# A nanobody against a TubC N-terminal docking domain-containing protein

The surface covered by this nanobody comprised short strands, acidic loops and flanking helices on a TubC N-terminal docking domain-containing protein from unclassified Autographiviridae. All structures and binding effects described here were computed, and none was tested experimentally.

Target sequence: MITQKDLFARVQALGLTIRKTEGGDYRIAYPFPPGGPLPMRHALKIKERIEAMAAYTDDRDDAYGTAIHMSKPAAVAAAHKALLAAG

Starting nanobody: QVQLQESGGGLVQAGGSLRLSCAASGSISGITQYGWYRQAPGKEREFVAAITRRGSTKYADSVKGRFTISRDNAKNTVYLQMNSLKPEDTAVYYCAVRLRGQPFLSYWGQGTQVTVSS

Computed backbone of the complex, before any changes:
């Protein structure tokens, strides 16, 4: 069984953020800022989009598997485009 | 398979309130989070609120303090209490769920229209 320390290390190595909520869920999300030049006038909108993409689970195996899916190059490229969209 | 049915939408004057419901049925034991999303004409669908199995909540900044998400585990139903409604809250509101083992929201309801008149 994966420990919380090992889970966090693996998710962070995938380039994602992870934390445990007060309610005992793991939150897996794309990082803020998403990298590259960032127009500061859109910072709040980008944070909202990151939250819209965040995954919550109380299962460590689900958290790790979810992080693997989110870290795939196609998923990262799609997320980056969506996070920085003008709208 | 999960089925989601939204209800409670309608026409309301600015400053008014509505309560949306989302009833989940089918293979629901694997649901790890419920969310409310909305889409206004000509705009992209956007996050509104989420609640987890353990009851943790998150809100878009545009609705904090006005909207409250809650869950009735016995009825497998999630609610969105919307107070102090504004014309910019006009949208089709969708309920969606994430299942264990899926990286994204897996099932969506058909949506319920909320129209806020000035």

Numbering runs sequentially along each chain, not by an antibody scheme. Initially, the binder's CDR1 lay against the target strand around Tyr56, CDR2 met Thr21, Asp25 and Asp58, and CDR3 reached Asp59 and the helix bearing Asp62, Thr66 and His69. Each trial altered the best design so far, called the template, and was compared with it.

## Trial 1: S56T + Q102R

With S56T + Q102R, predicted binding held about level. In CDR2, Thr56 kept the serine's hydrogen bond to target Thr21, packed against that residue and added a bond to target Asp25. In CDR3, Arg102 only grazed target Thr66, as glutamine had. The added contacts brought no evident benefit, and the template stayed.

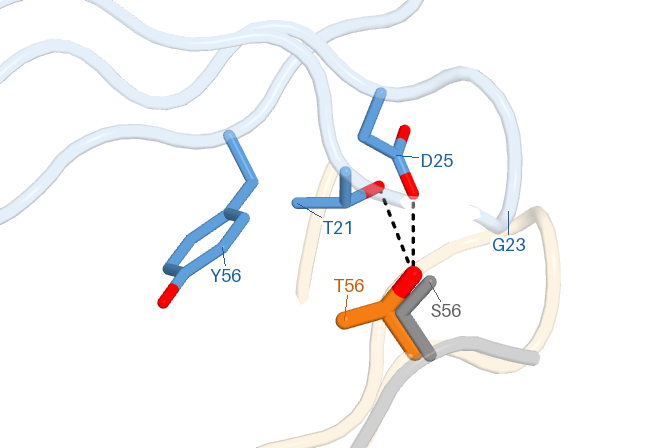
S56T near target Thr21, Gly23, Asp25 and Tyr56, with the old side chain gray, the new one orange and target residues blue. Throughout, dashed lines are the polar contacts of just the one model drawn; the text follows the consensus of the predictions, so the two can differ.

## Trial 2: T52S + G101N

The T52S + G101N substitutions boosted predicted affinity. Ser52 in CDR2 kept the hydrogen bond to target Asp25 but gave up threonine's packing. In CDR3, Gly101 had bonded through its backbone to target Asp62; the Asn101 backbone also reached target Thr66 and His69, and the residue packed on Gly65. This closer fit to the helix may explain the gain, although neither substitution was tested alone. The design became the template.

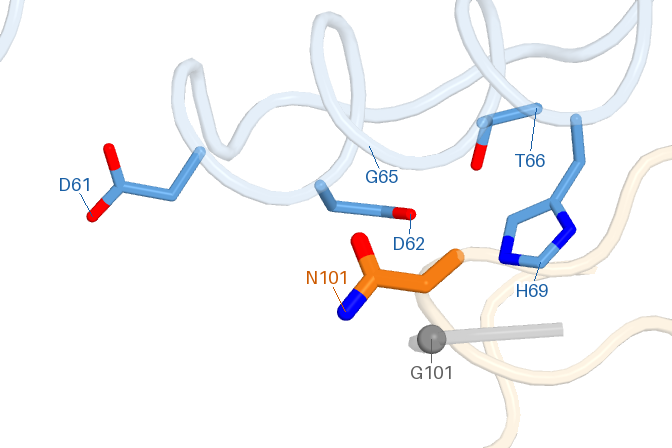
G101N beside target Asp61, Asp62, Gly65, Thr66 and His69.

## Trial 3: Q33Y + R100T

Predicted affinity following Q33Y + R100T turned out far lower. Gln33 in CDR1 had packed on target Ala55 and Tyr56 and bonded to the Tyr56 backbone, while Arg100 in CDR3 had formed a salt bridge with target Asp59. The variant could not be placed reliably, so its contacts were unknown, but removing a positive charge from this acidic patch was plausibly costly. The template was kept.

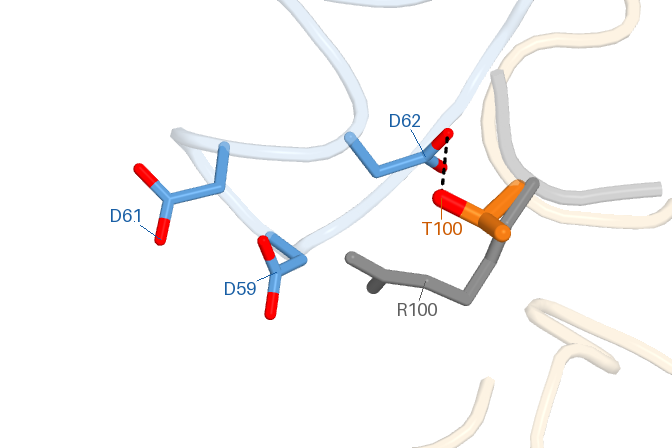
R100T with target Asp59, Asp61 and Asp62.

## Trial 4: S52W + F104Y

S52W + F104Y is worth a look, because it scarcely moved predicted binding. The binder shifted, and Trp52 traded serine's bond to target Asp25 for packing along target Tyr56, Thr57 and Asp58 and a bond to the Tyr56 backbone. In CDR3, Phe104 had packed on target Tyr30 and Met53, whereas Tyr104 merely brushed His69. Binder Gln33 also lost its hold on the strand. Gains and losses apparently balanced, and the template stood.

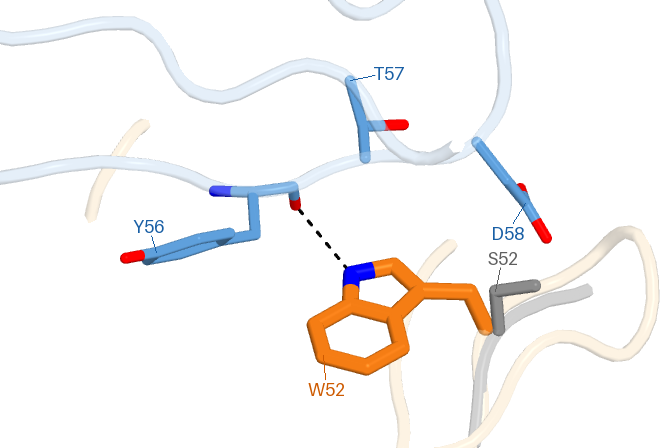
S52W near target Tyr56, Thr57 and Asp58, with the old binder laid onto the new pose.

## Trial 5: R98W + R100P

R98W + R100P gave a far worse predicted binder, with no dependable pose. Arg98 in CDR3 had linked the target's strand and helix, packing on Ala55, bonding to the Tyr56 backbone and Thr66, and pairing with Asp62. Neither tryptophan there nor proline in place of Arg100 could supply a salt bridge, a likely handicap on this acidic surface. Both were discarded.

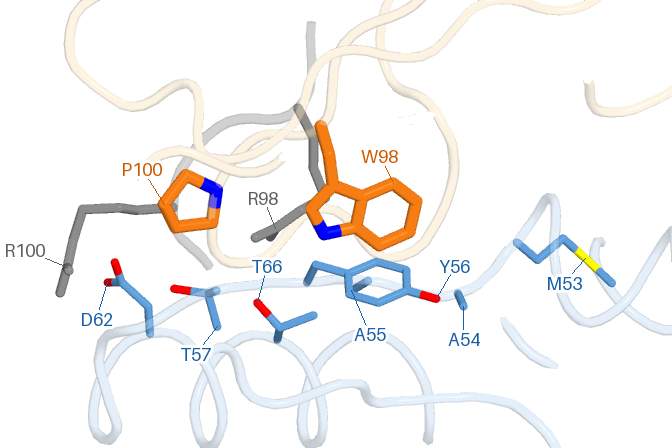
R98W + R100P with target Met53 through Thr57, Asp62 and Thr66.

## Trial 6: T32I + R98K

With T32I + R98K, predicted binding worsened sharply, and again no trustworthy pose emerged. Thr32 in CDR1 had made only glancing contact with target Tyr56 and Asp62. Lysine preserved the charge of Arg98 but lacked its broad guanidinium group, which can donate hydrogen bonds in several directions. That difference may have mattered, though isoleucine could also have contributed. The template remained.

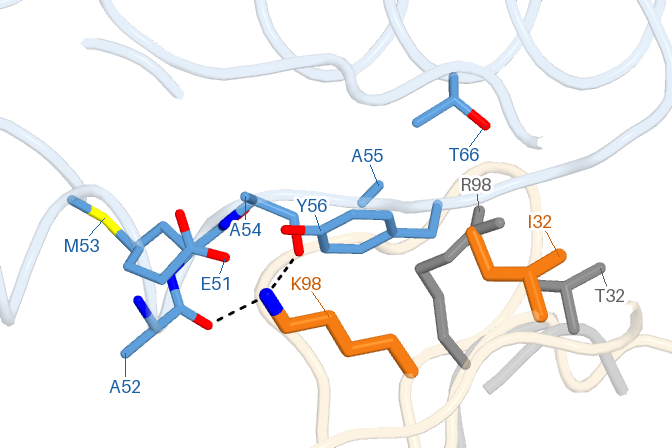
T32I + R98K with target Glu51 through Tyr56 and Thr66.

## Trial 7: R53K + R98N

The R53K + R98N substitutions compromised predicted affinity. Position 53 in CDR2 had no lasting target contact with either side chain. The short, neutral Asn98 kept none of arginine's links to the strand or helix, and binder Gln33 stopped packing on target Ala55 and Tyr56. Position 98 was thus the likelier cause, and the template was retained.

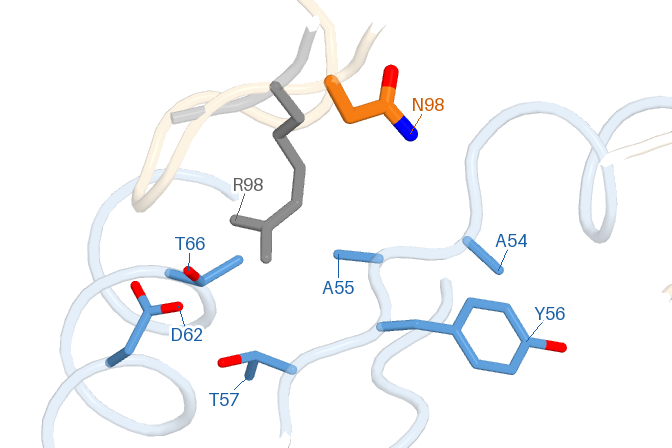
R98N near target Ala54 through Thr57, Asp62 and Thr66.

## Trial 8: Q102R + P103A

Predicted affinity following Q102R + P103A turned out far higher. Arg102 packed on target His69, where glutamine had only skimmed Thr66. Ala103 kept proline's packing on target His69 and Met70 and added a backbone hydrogen bond to His69, perhaps because alanine has the amide hydrogen that proline lacks. Binder Phe104 gained contact with target Ala75, while Arg98 lost its salt bridge to target Asp62. The level result of trial 1 hinted that Q102R was insufficient by itself, but P103A was never isolated. Both were carried into the new template.

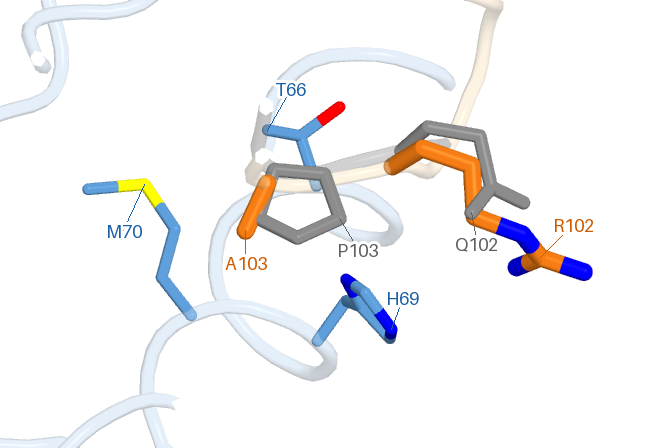
Q102R + P103A against target Thr66, His69 and Met70.

## Trial 9: T32H + K58R

T32H + K58R merits attention, because it severely impaired predicted binding. His32 packed on target Asp62, which threonine had hardly touched. In CDR2, Lys58 had bonded to the backbone of target Glu51, Ala52 and Ala54; arginine exchanged these bonds for a salt bridge with Glu51. Binder Arg54 also lost packing on target Gly24 and Asp25. The new charge pair apparently did not compensate, and the template stayed.

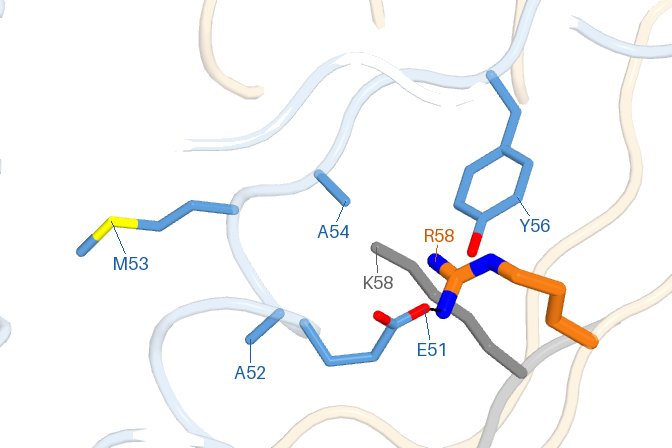
K58R beside target Glu51 through Ala54 and Tyr56.

## Trial 10: K58R + A103T

K58R + A103T made a much worse predicted binder. This time Arg58 paired with target Glu51 while keeping backbone bonds to Glu51 and Ala54. The branched Thr103 still packed on target His69 but lost alanine's backbone bond to it and the contact with Met70, and binder Phe104 left target Ala75. A loosened CDR3 may have contributed, although K58R had now accompanied a large decline twice. Neither substitution was kept.

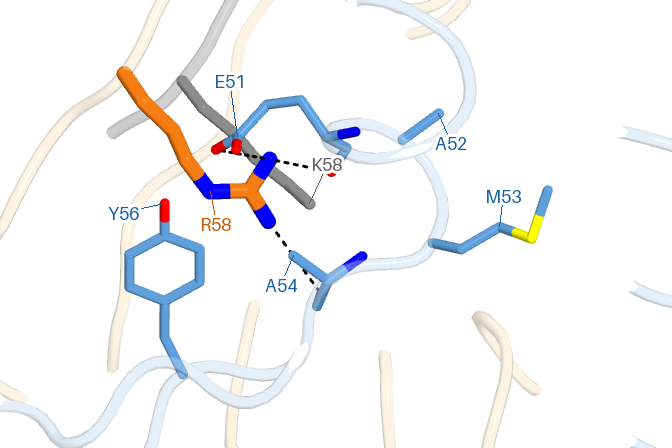
K58R with target Glu51, Ala52, Met53, Ala54 and Tyr56.

## Trial 11: S52N + R54K

With S52N + R54K, predicted binding worsened greatly. Asn52 preserved the hydrogen bond to target Asp25. In CDR2, Arg54 had formed a salt bridge with target Asp58 and packed on Gly24 and Asp25; lysine paired with Asp25 instead and lost that packing. Binder Lys58 also gave up its bonds to the backbone of target Glu51 and Ala52. These chemically modest changes seemed to unsettle CDR2, and the template stood.

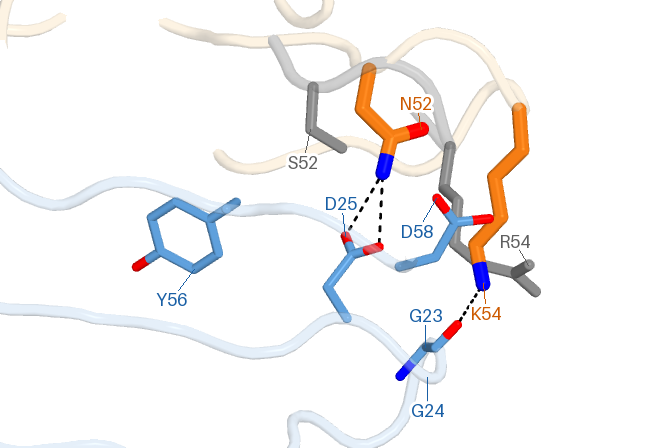
S52N + R54K among target Gly23, Gly24, Asp25, Tyr56 and Asp58.

## Trial 12: S52A + F104M

The S52A + F104M substitutions cut predicted affinity steeply. Ala52 packed on target Asp25 and Tyr56 but had no hydroxyl to bond with Asp25. The flexible Met104 found no stable contact where phenylalanine had rested on target Ala75 and Ala78, and binder Ala103 lost its backbone bond to target His69. Either substitution could have been responsible, although trial 4 had tolerated losing the Asp25 bond in a shifted pose. The template was unchanged.

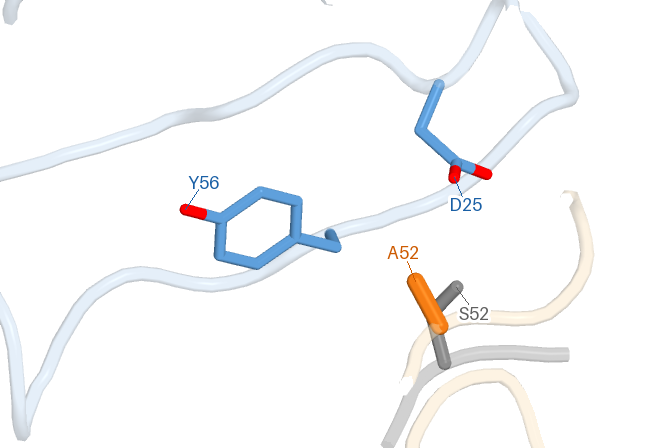
S52A next to target Asp25 and Tyr56.

## Trial 13: Q33Y + R98K

Predicted affinity following Q33Y + R98K proved far lower. Tyr33 still packed on target Tyr56, and Lys98 paired with target Asp62 and bonded to Thr66. Neither, however, kept the packing on target Ala55 or the bond to the Tyr56 backbone that glutamine and arginine had each provided. This suggested that gripping the strand mattered more than the salt bridge. Both were discarded.

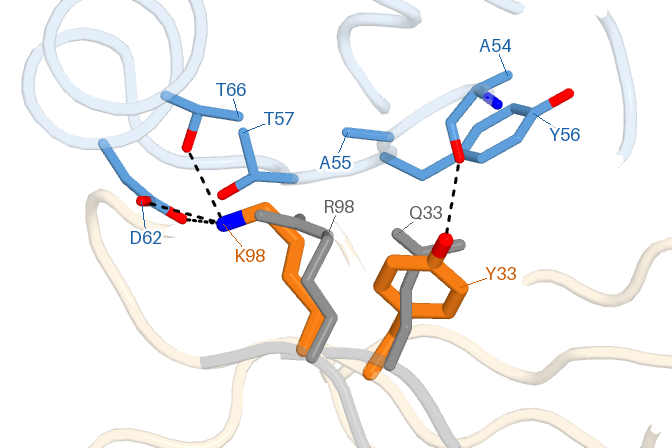
Q33Y + R98K near target Ala54 through Thr57, Asp62 and Thr66.

## Trial 14: G30R + K58N

G30R + K58N deserves a look, because it improved predicted binding. Position 30 in CDR1 made no persistent target contact before or after. Asn58 abandoned lysine's backbone partners around target Glu51, bonding to and packing on Thr21 and Asp25 while staying against Tyr56. Binder Thr32 gained a bond to target Asp62, and framework Tyr37 met target Ala52. A short amide may have suited this site better than a long cation, though an indirect effect of Arg30 remained possible. This became the template.

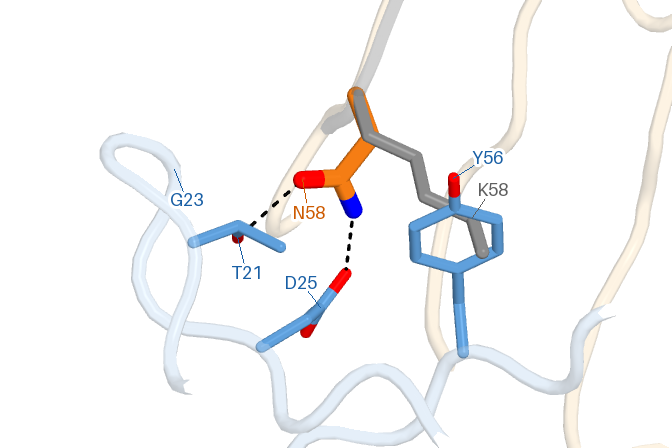
K58N near target Thr21, Gly23, Asp25 and Tyr56, with the old binder laid onto the new pose.

## Trial 15: R100K + F104V

R100K + F104V yielded a far worse predicted binder. Lys100 reproduced arginine's salt bridge with target Asp59 and packing on Asp62. The smaller Val104 lost phenylalanine's contacts with target Tyr30, Ala75 and Ala79, and framework Tyr37 and Glu44 lost packing on the helix spanning target Lys45 to Ala52. The missing aromatic ring was the more probable cause, and the template stayed.

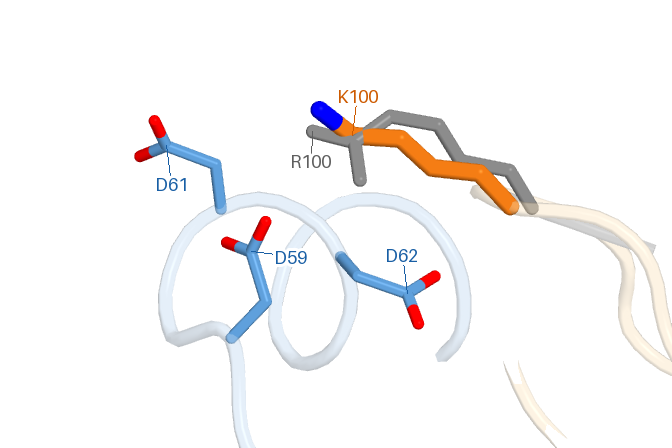
R100K beside target Asp59, Asp61 and Asp62.

## Trial 16: N101G + F104Y

With N101G + F104Y, predicted binding worsened. Gly101 kept the backbone bond to target Asp62 but lost asparagine's contacts with Gly65 and Thr66. Tyr104 lay on target His69, away from phenylalanine's patch, perhaps because its hydroxyl fitted poorly there. Since F104Y had been tolerated alongside S52W, its share of the decline was uncertain. The template was retained.

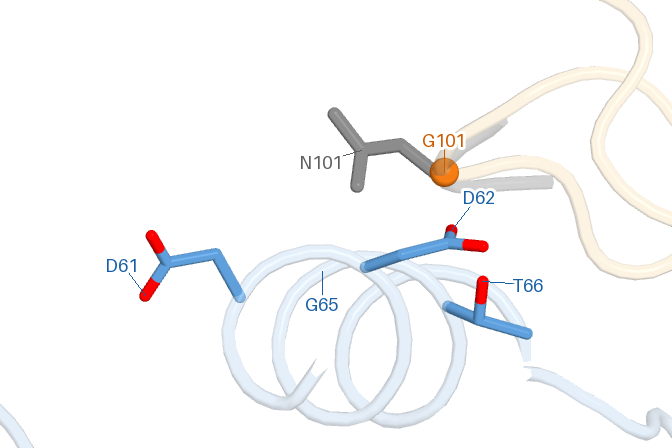
N101G against target Asp61, Asp62, Gly65 and Thr66.

## The best design and what the target favored

The best design came from trial 14 and carried G30R + T52S + K58N + G101N + Q102R + P103A. It was predicted to bind far better than the starting nanobody, with a confidently modeled interface.

Final nanobody: QVQLQESGGGLVQAGGSLRLSCAASGSISRITQYGWYRQAPGKEREFVAAISRRGSTNYADSVKGRFTISRDNAKNTVYLQMNSLKPEDTAVYYCAVRLRNRAFLSYWGQGTQVTVSS

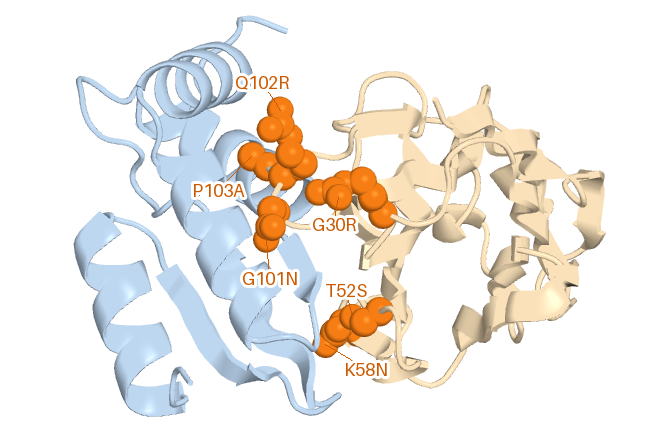
The whole final complex, with the target pale blue, the binder pale orange and side chains that differ from the start as orange spheres.

The predictions favored gripping the target strand at Ala55 and Tyr56 with binder Gln33 and Arg98, and meeting target Asp58 and Asp59 with binder Arg54 and Arg100. Small polar side chains, Ser52 and Asn58, suited the target's Thr21 and Asp25. Along the target helix from Asp62 to Met70, the models preferred Asn101, Arg102 and Ala103, with backbone hydrogen bonds from positions 101 and 103. Binder Phe104 supplied a nonpolar ring for target Tyr30, Ala75 and Ala79.

Because substitutions came in pairs, individual effects remained inferences. Even so, the predictions argued against replacing Arg98, even with lysine, and against tyrosine at binder position 33, arginine at 58 and nonaromatic side chains at 104. They also cautioned against trading backbone hydrogen bonds or packing for a salt bridge, even on so acidic a surface.